# Antibody Fv variants against a PTS EIIB type-3 domain-containing protein from Bacilli

Target sequence: MNPEEEKRILFICTAGITSGILVKNVQKAAEERGVVIHVYSAPAIIAEQILQNQEIDGLMIGPQSEYEVARLKDFLNVKGIPYKLIRKEDYETFDGEAVLTDILHFFE

Starting Fv sequence: VH: EVQLVESGGGLVQPGGSLRLSCAASGFTVKEYTMSWVRQAPGKGLEWVATIGVIGNRKYYLDSVKGRFTISRDSSKNTLYLQMNSLRAEDTAVYYCAPDSKYGFKYWGQGTLVTVSS VL: DIQMTQSPSSLSASVGDRVTITCKASQNINDRVAWYQQKPGKAPKTLIYLATNLETGVPSRFSGSGSGTDFTLTISSLQPEDFATYFCLQHYSTPLTFGQGTKVEIK

Backbone model:
């Protein structure tokens, strides 16, 4: 309800319709709970450019993009950006509720 | 099934204190933005307080700021409203409700607070 | 703070009448308006969310319109169960504010 308090959550996933469905389900779950976040995805190949050029409050990483964690870890830790690898089961079932619960832990 | 049960209302003198409880089932209170809304007898609806999910941010109606505290206990799945320094104008039925982009979808039955000498 | 001015404060109508209730916001609140129905001794019930969307289970004779500052709740053909008090809510920003209510009574 106060837009200036919106948290921005980036998903880095293998490109495709699958990541779009999960992101939409996470955003829908947030809206139903009154959680003020903006969730979107990008391919892992451009994730570093986004993280350098935009303010991101949390990062979710698709299970197929696990190797990107090692490459980004030092940058994320220096910037203080919390991150988590999405559980394979949650990714494969498009479980927006479970993924939102993980996102909320970033801000506890 | 979503259920909300308010309790803790009663008769209290001006300057007194009460703690309202809202026991919730069918959802996890800590994962939802929660609000208190009140209605004085024969009057309209008035928003009182909100507790958000991220950072547990709290928002209050100006006339209750400093006197009322919204909080929750995750282990009991319960929302609270601690009301101190009560005044006659705080007399109302108090409702709790999850608060979302879509407004207040679910409401409890309310609990009556009467502040009278 | 955003003020919601609701009108009329009361009206008398017969079964079958078309009823129109308005809310005016003191500033642009986009579509962040909800409409509620309240019967004596009961908690409010959601009719309309985001200005125009009908809540699940609400009869299609109810509709909402407007955006920005001027919002309308319409009951196309009033039924006996529709005699109640109606409120608008802005949920654009805190403090959240309700209109003062419209009591719809039997003529």
């Amino acid at each position: 309800m106060n837009p200036e308090e919106e948290k921005r959550i980036l998903f880095i996933c293998t490109a495709g319709i699958t990541s779009g469905i999960l992101v939409k389900n996470v955003q829908k779950a947030a809206e139903e709970r009154g959680v003020v976040i903006h969730v979107y995805s990008a391919p892992a190949i451009i994730a570093e450019q986004i993280l350098q050029n935009q303010e991101i409050d949390g990062l979710m990483i698709g299970p197929q993009s696990e190797y990107e964690v090692a490459r980004l870890k030092d940058f994320l830790n220096v910037k203080g950006i919390p991150y988590k690898l999405i559980r394979k089961e949650d990714y494969e079932t498009f479980d927006g509720e479970a993924v939102l619960t993980d996102i909320l832990h970033f801000f506890e | 099934e979503v259920q909300l049960v308010e309790s803790g209302g009663g008769l209290v003198q001006p300057g007194g204190s009460l703690r309202l409880s809202c026991a919730a089932s069918g959802f996890t209170v800590k994962e939802y933005t929660m609000s208190w809304v009140r209605q004085a007898p024969g009057k309209g609806l008035e928003w009182v307080a909100t507790i958000g999910v991220i950072g547990n941010r709290k928002y209050y109606l100006d006339s209750v700021k400093g006197r009322f505290t919204i909080s929750r206990d995750s282990s009991k799945n319960t929302l609270y409203l601690q009301m101190n320094s009560l005044r006659a104008e705080d007399t109302a039925v108090y409702y709790c409700a999850p608060d979302s982009k879509y407004g207040f979808k679910y409401w409890g039955q309310g609990t009556l607070v009467t502040v009278s000498s | 703070d955003i003020q919601m001015t609701q009108s009329p404060s009361s009206l008398s109508a017969s079964v079958g009448d078309r009823v129109t209730i308005t809310c005016k916001a003191s500033q642009n609140i986009n579509d962040r308006v909800a409409w509620y129905q309240q019967k004596p001794g009961k908690a409010p019930k959601t009719l309309i969310y985001l200005a125009t969307n009908l809540e699940t289970g609400v009869p299609s004779r109810f509709s909402g319109s407007g955006s920005g500052t001027d919002f309308t709740l319409t009951i196309s053909s009033l039924q006996p169960e529709d005699f109640a008090t109606y409120f608008c809510l802005q949920h654009y920003s805190t403090p959240l504010t309700f209109g003062q209510g419209t009591k719809v009574e039997i003529k």

All structures and mutational effects described here come from computation, not from experiment.

## CDR-H3 and CDR-H1 at the target's helix end and N-terminus

H:S100D is expected to reduce affinity sharply relative to the starting design (H: and L: mark the heavy and light chains, each numbered sequentially; target residues have no prefix). The serine rests against E32, whereas the aspartate variant yields no reliable model of the complex. A carboxylate placed near the acidic E31 and E32 is probably repelled.

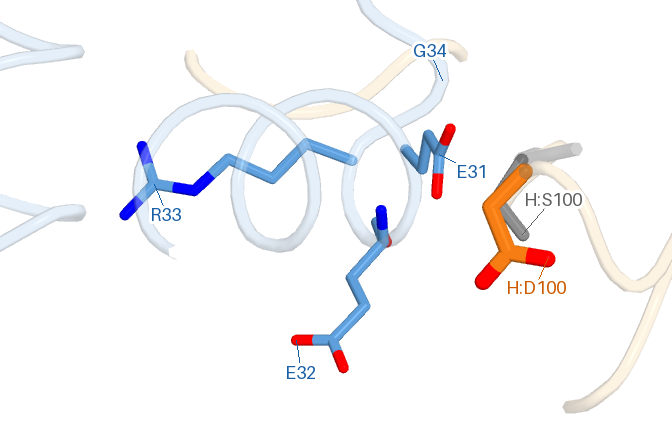
H:S100D near target E31, E32, R33 and G34, with the old side chain in gray, the new one in orange and target residues in blue. Throughout, dashed lines are the polar contacts of just the one model drawn; only those that persist from model to model count as bonds in the text.

H:D99L is expected to enhance affinity, and this variant becomes the working design. Both side chains contact M1, so the likely difference is chemical. Leucine offers the methionine a nonpolar surface and avoids the cost of stripping water from a charged group.

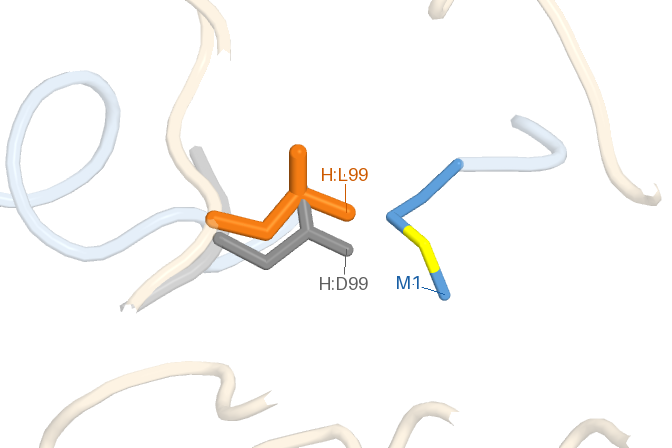
H:D99L beside target M1.

With H:T33N, affinity is expected to fall steeply. The threonine lies against G34 and hydrogen-bonds to its backbone, while a main-chain hydrogen bond links it to R33. The asparagine variant cannot be placed with confidence, which suggests that this close approach to the target backbone depends on threonine's compact, branched shape.

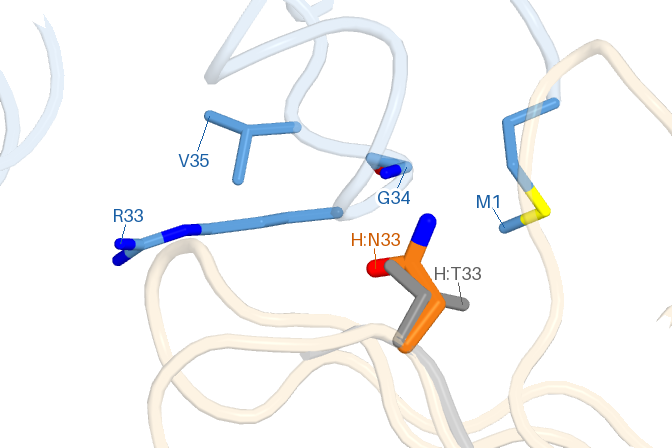
H:T33N, superposed on the earlier design's pose, with target M1, R33, G34 and V35.

H:Y32E is also expected to reduce affinity greatly. The tyrosine lies against R33, and with glutamate no dependable binding mode emerges. Although glutamate could in principle pair with arginine, it gives up the broad aromatic surface and adds negative charge near E32.

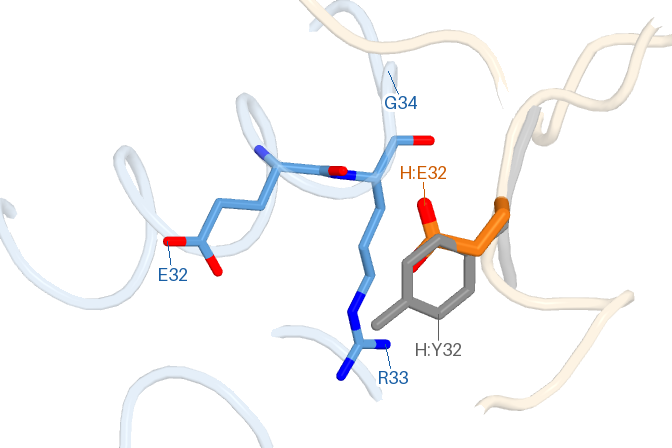
H:Y32E, superposed on the earlier design's pose, with target E32, R33 and G34.

## CDR-H2 and CDR-H3 at the target's glutamates

H:R57S is expected to reduce affinity. The arginine lies along E5 and forms a salt bridge with it, while serine keeps no consistent contact with the target. Both reach and positive charge appear to matter here.

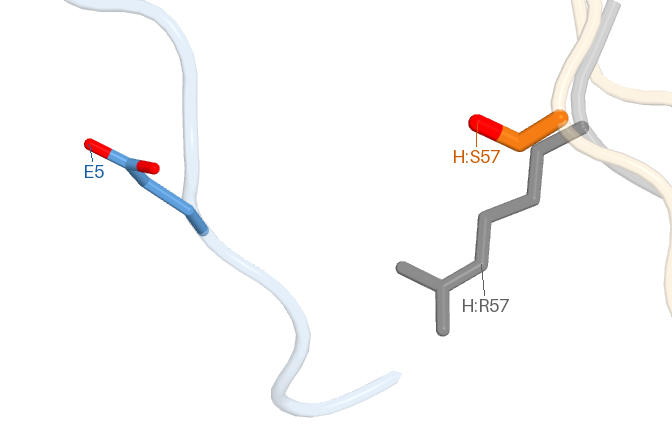
H:R57S opposite target E5.

H:K101Y is expected to enhance affinity and is carried into the working design. The lysine's salt bridge to E31 disappears, but tyrosine keeps the main-chain hydrogen bond and side-chain contact with that residue. Elsewhere, H:Y102 gains a hydrogen bond to E31 and the L:T94 backbone gains one to N2, while H:K30 loses a salt bridge to E108. Exposed salt bridges often contribute little, and the ring and new hydrogen bonds may more than compensate.

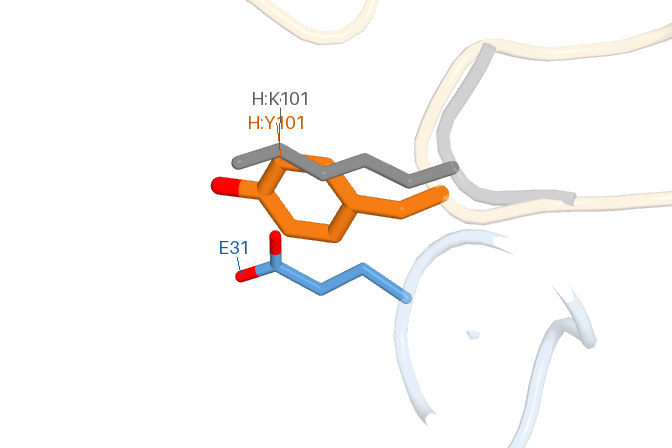
H:K101Y beside target E31.

H:Y59D is expected to leave affinity essentially unchanged, and the working design keeps its tyrosine. That tyrosine touches M1 and E5 and hydrogen-bonds to E5, whereas aspartate makes no persistent contact. The contacts do not explain why this loss is tolerated.

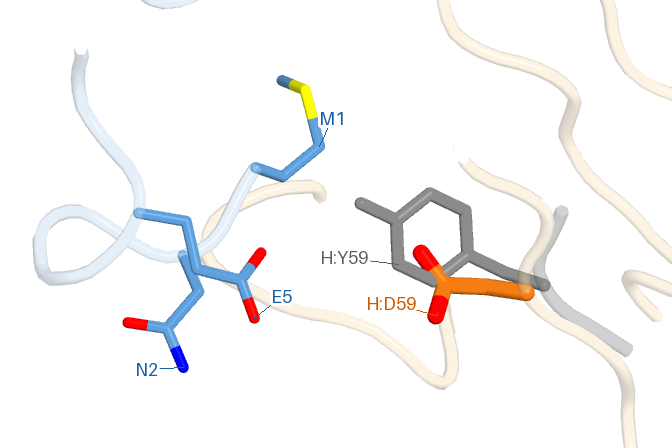
H:Y59D with target M1, N2 and E5.

## CDR-L3 and CDR-H2 at the N-terminus and hydrophobic patch

For L:T94S, a reduction in affinity is expected. Threonine contacts M1 and hydrogen-bonds to N2 through both its backbone and its side chain. Serine retains the M1 contact but neither bond, so the threonine's methyl group may help to hold the geometry they require.

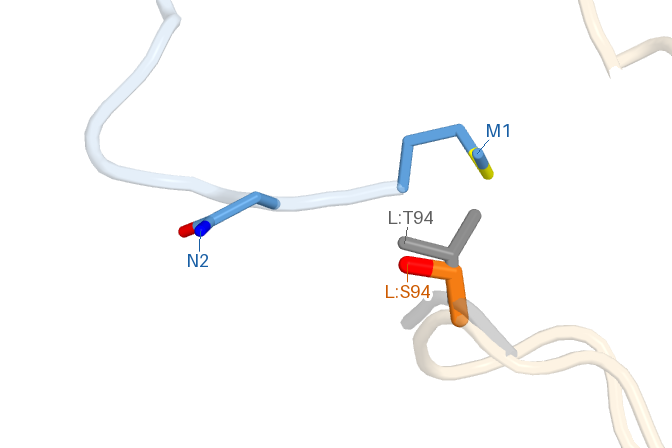
L:T94S beside target M1 and N2.

H:V53A is likewise expected to reduce affinity. Valine sits against V35 in a target loop and L104 in the C-terminal helix, while alanine only grazes E4 and V35. The interface also rearranges, losing the H:R57 salt bridge to E5 and the L:T94 backbone bond to N2. New contacts from H:K30 to E108, H:E31 to L104 and H:Y59 to the P3 backbone apparently cannot make up for these losses and an underfilled hydrophobic site.

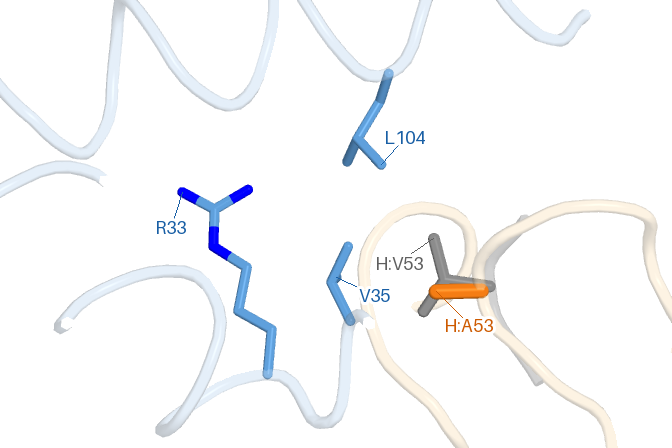
H:V53A with target R33, V35 and L104.

Affinity is expected to drop markedly with H:I54L. Isoleucine contacts K7, V35, L104 and F107. Leucine keeps these partners except L104, and the L:T94 backbone bond to N2 is also lost. These changes seem modest for so large an effect, but because the two residues are isomers, the result points to shape, with branching close to the backbone preferred.

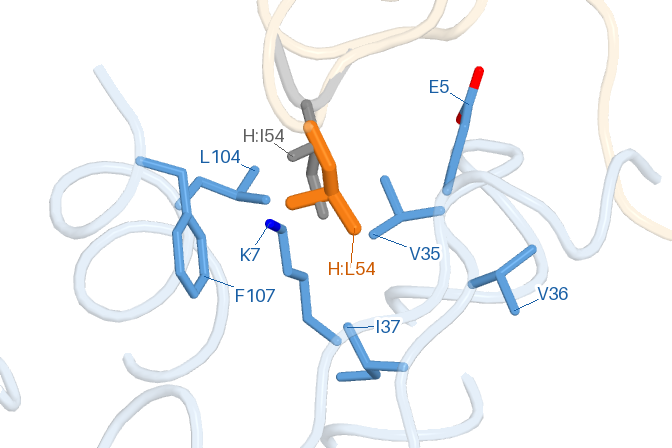
H:I54L among target E5, K7, V35, L104 and F107.

L:T94L is expected to reduce affinity severely. Leucine touches P3 in place of the threonine's M1 contact and hydrogen bonds to N2. The backbones of H:V53 and H:I54 gain hydrogen bonds to E4, and H:Y59 gains one to the P3 backbone, suggesting that the target's N-terminal segment shifts. Taken with the serine variant, this implies that the position needs both threonine's hydroxyl and its shape.

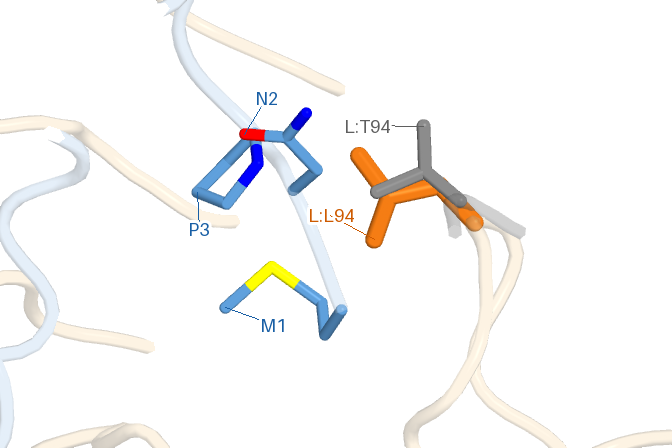
L:T94L with target M1, N2 and P3.

H:V53Q is expected to cause a large reduction in affinity. Valine's contacts with V35 and L104 give way to a complex that cannot be modelled reliably. Glutamine is probably too long and polar for a site where alanine appears too small.

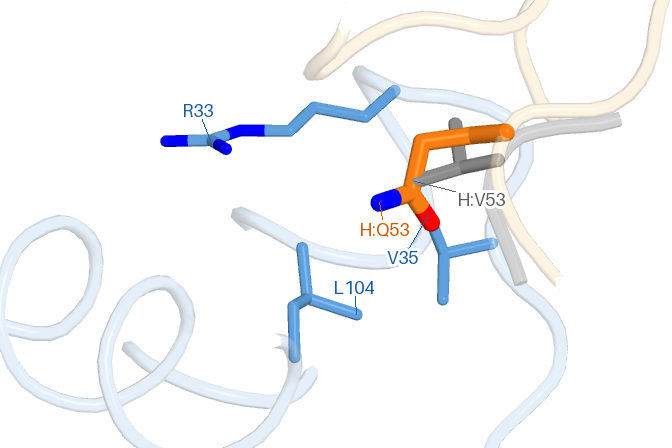
H:V53Q with target R33, V35 and L104.

## CDR-H2 and CDR-H3 at E5, E31 and M1

H:R57N is expected to reduce affinity substantially. Asparagine only brushes E5 and cannot replace the arginine's salt bridge. As with serine, a short, neutral side chain seems insufficient, although the contacts do not show why asparagine fares worse.

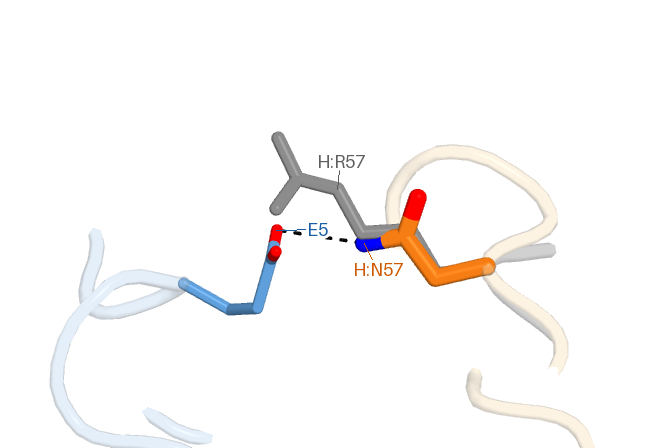
H:R57N opposite target E5.

A large reduction in affinity is also expected for H:Y102I. The tyrosine lies against E31 and hydrogen-bonds to it, while isoleucine makes no lasting contact with the target. H:Y101 picks up a contact with E32, but this seems a poor substitute for the lost ring and hydroxyl.

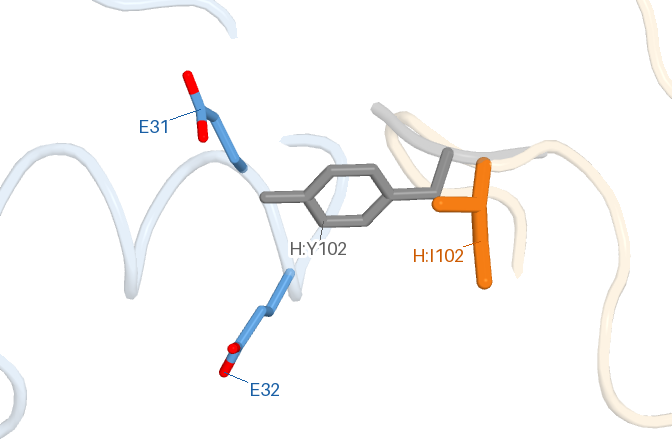
H:Y102I with target E31 and E32.

H:L99I is expected to have no appreciable effect on affinity, so leucine stays. In the working design, leucine only lightly touches M1, R33 and G34, while isoleucine sits against M1. Nonpolar character appears to matter more here than exact branching.

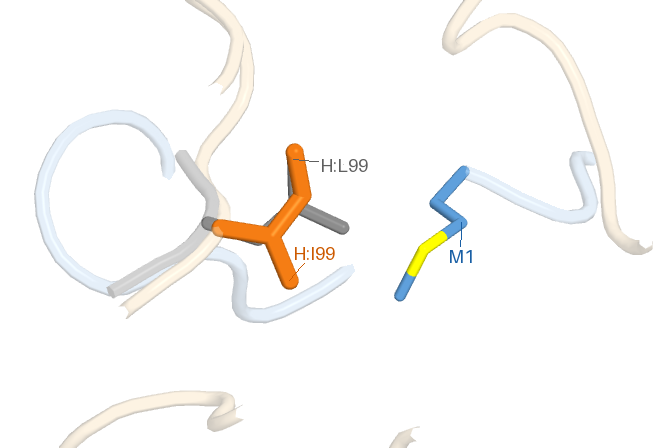
H:L99I beside target M1.

## CDR-H1 at R33 and the C-terminal helix

H:E31Y is expected to enhance affinity and joins the working design. The glutamate forms a salt bridge with R33, whereas tyrosine lies against both R33 and T101. In the light chain, L:Y92 gains a main-chain hydrogen bond with N2, and L:T94 gains further contact with the same residue. A ring spanning two target helices, together with a better-held N-terminus, plausibly outweighs the lost charge pair.

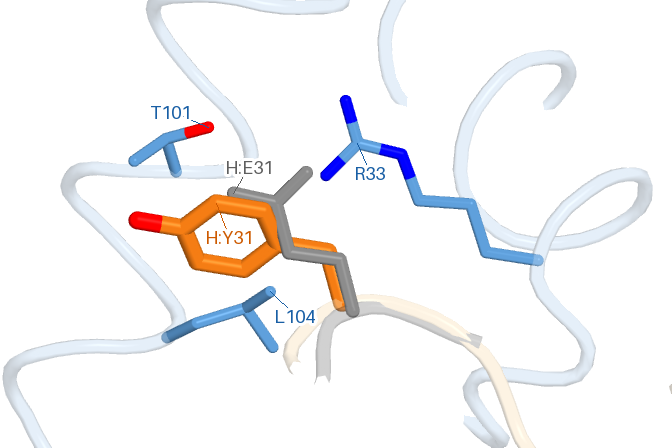
H:E31Y with target R33, T101 and L104.

## The resulting interface

The best design overall is H:E31Y+H:D99L+H:K101Y. Its interface is modelled with confidence, and together the mutations are expected to enhance affinity greatly over the starting design.

Final Fv sequence: VH: EVQLVESGGGLVQPGGSLRLSCAASGFTVKYYTMSWVRQAPGKGLEWVATIGVIGNRKYYLDSVKGRFTISRDSSKNTLYLQMNSLRAEDTAVYYCAPLSYYGFKYWGQGTLVTVSS VL: DIQMTQSPSSLSASVGDRVTITCKASQNINDRVAWYQQKPGKAPKTLIYLATNLETGVPSRFSGSGSGTDFTLTISSLQPEDFATYFCLQHYSTPLTFGQGTKVEIK

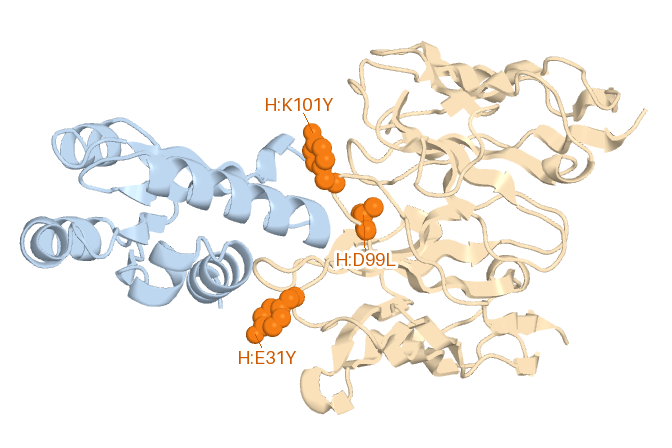
The final complex, with the target in pale blue, the binder in pale orange and the side chains that differ from the start as orange spheres.

Along the target's E31–G34 stretch, the predictions favor aromatic surface and close backbone contact. Tyrosines at H:31 and H:32 meet R33, and tyrosines at H:101 and H:102 meet E31. Between them, H:33 is best left as threonine against G34, and H:100 as a small, neutral serine beside E32.

On the hydrophobic patch of V35, L104 and F107, the models prefer valine at H:53 and isoleucine at H:54, with little apparent tolerance for other shapes. At the N-terminus, they favor leucine or isoleucine at H:99 for M1, threonine at L:94 for hydrogen bonding to N2, and arginine at H:57 for E5. Aspartate is tolerated at H:59.

The predictions disfavor acidic residues at H:32 and H:100, short neutral residues at H:57, loss of the H:102 tyrosine, and even conservative changes at H:54 and L:94. Salt bridges need to be judged individually: the one to E5 appears worth keeping, whereas those to E31 and R33 can be traded for tyrosine contacts with a predicted gain in affinity.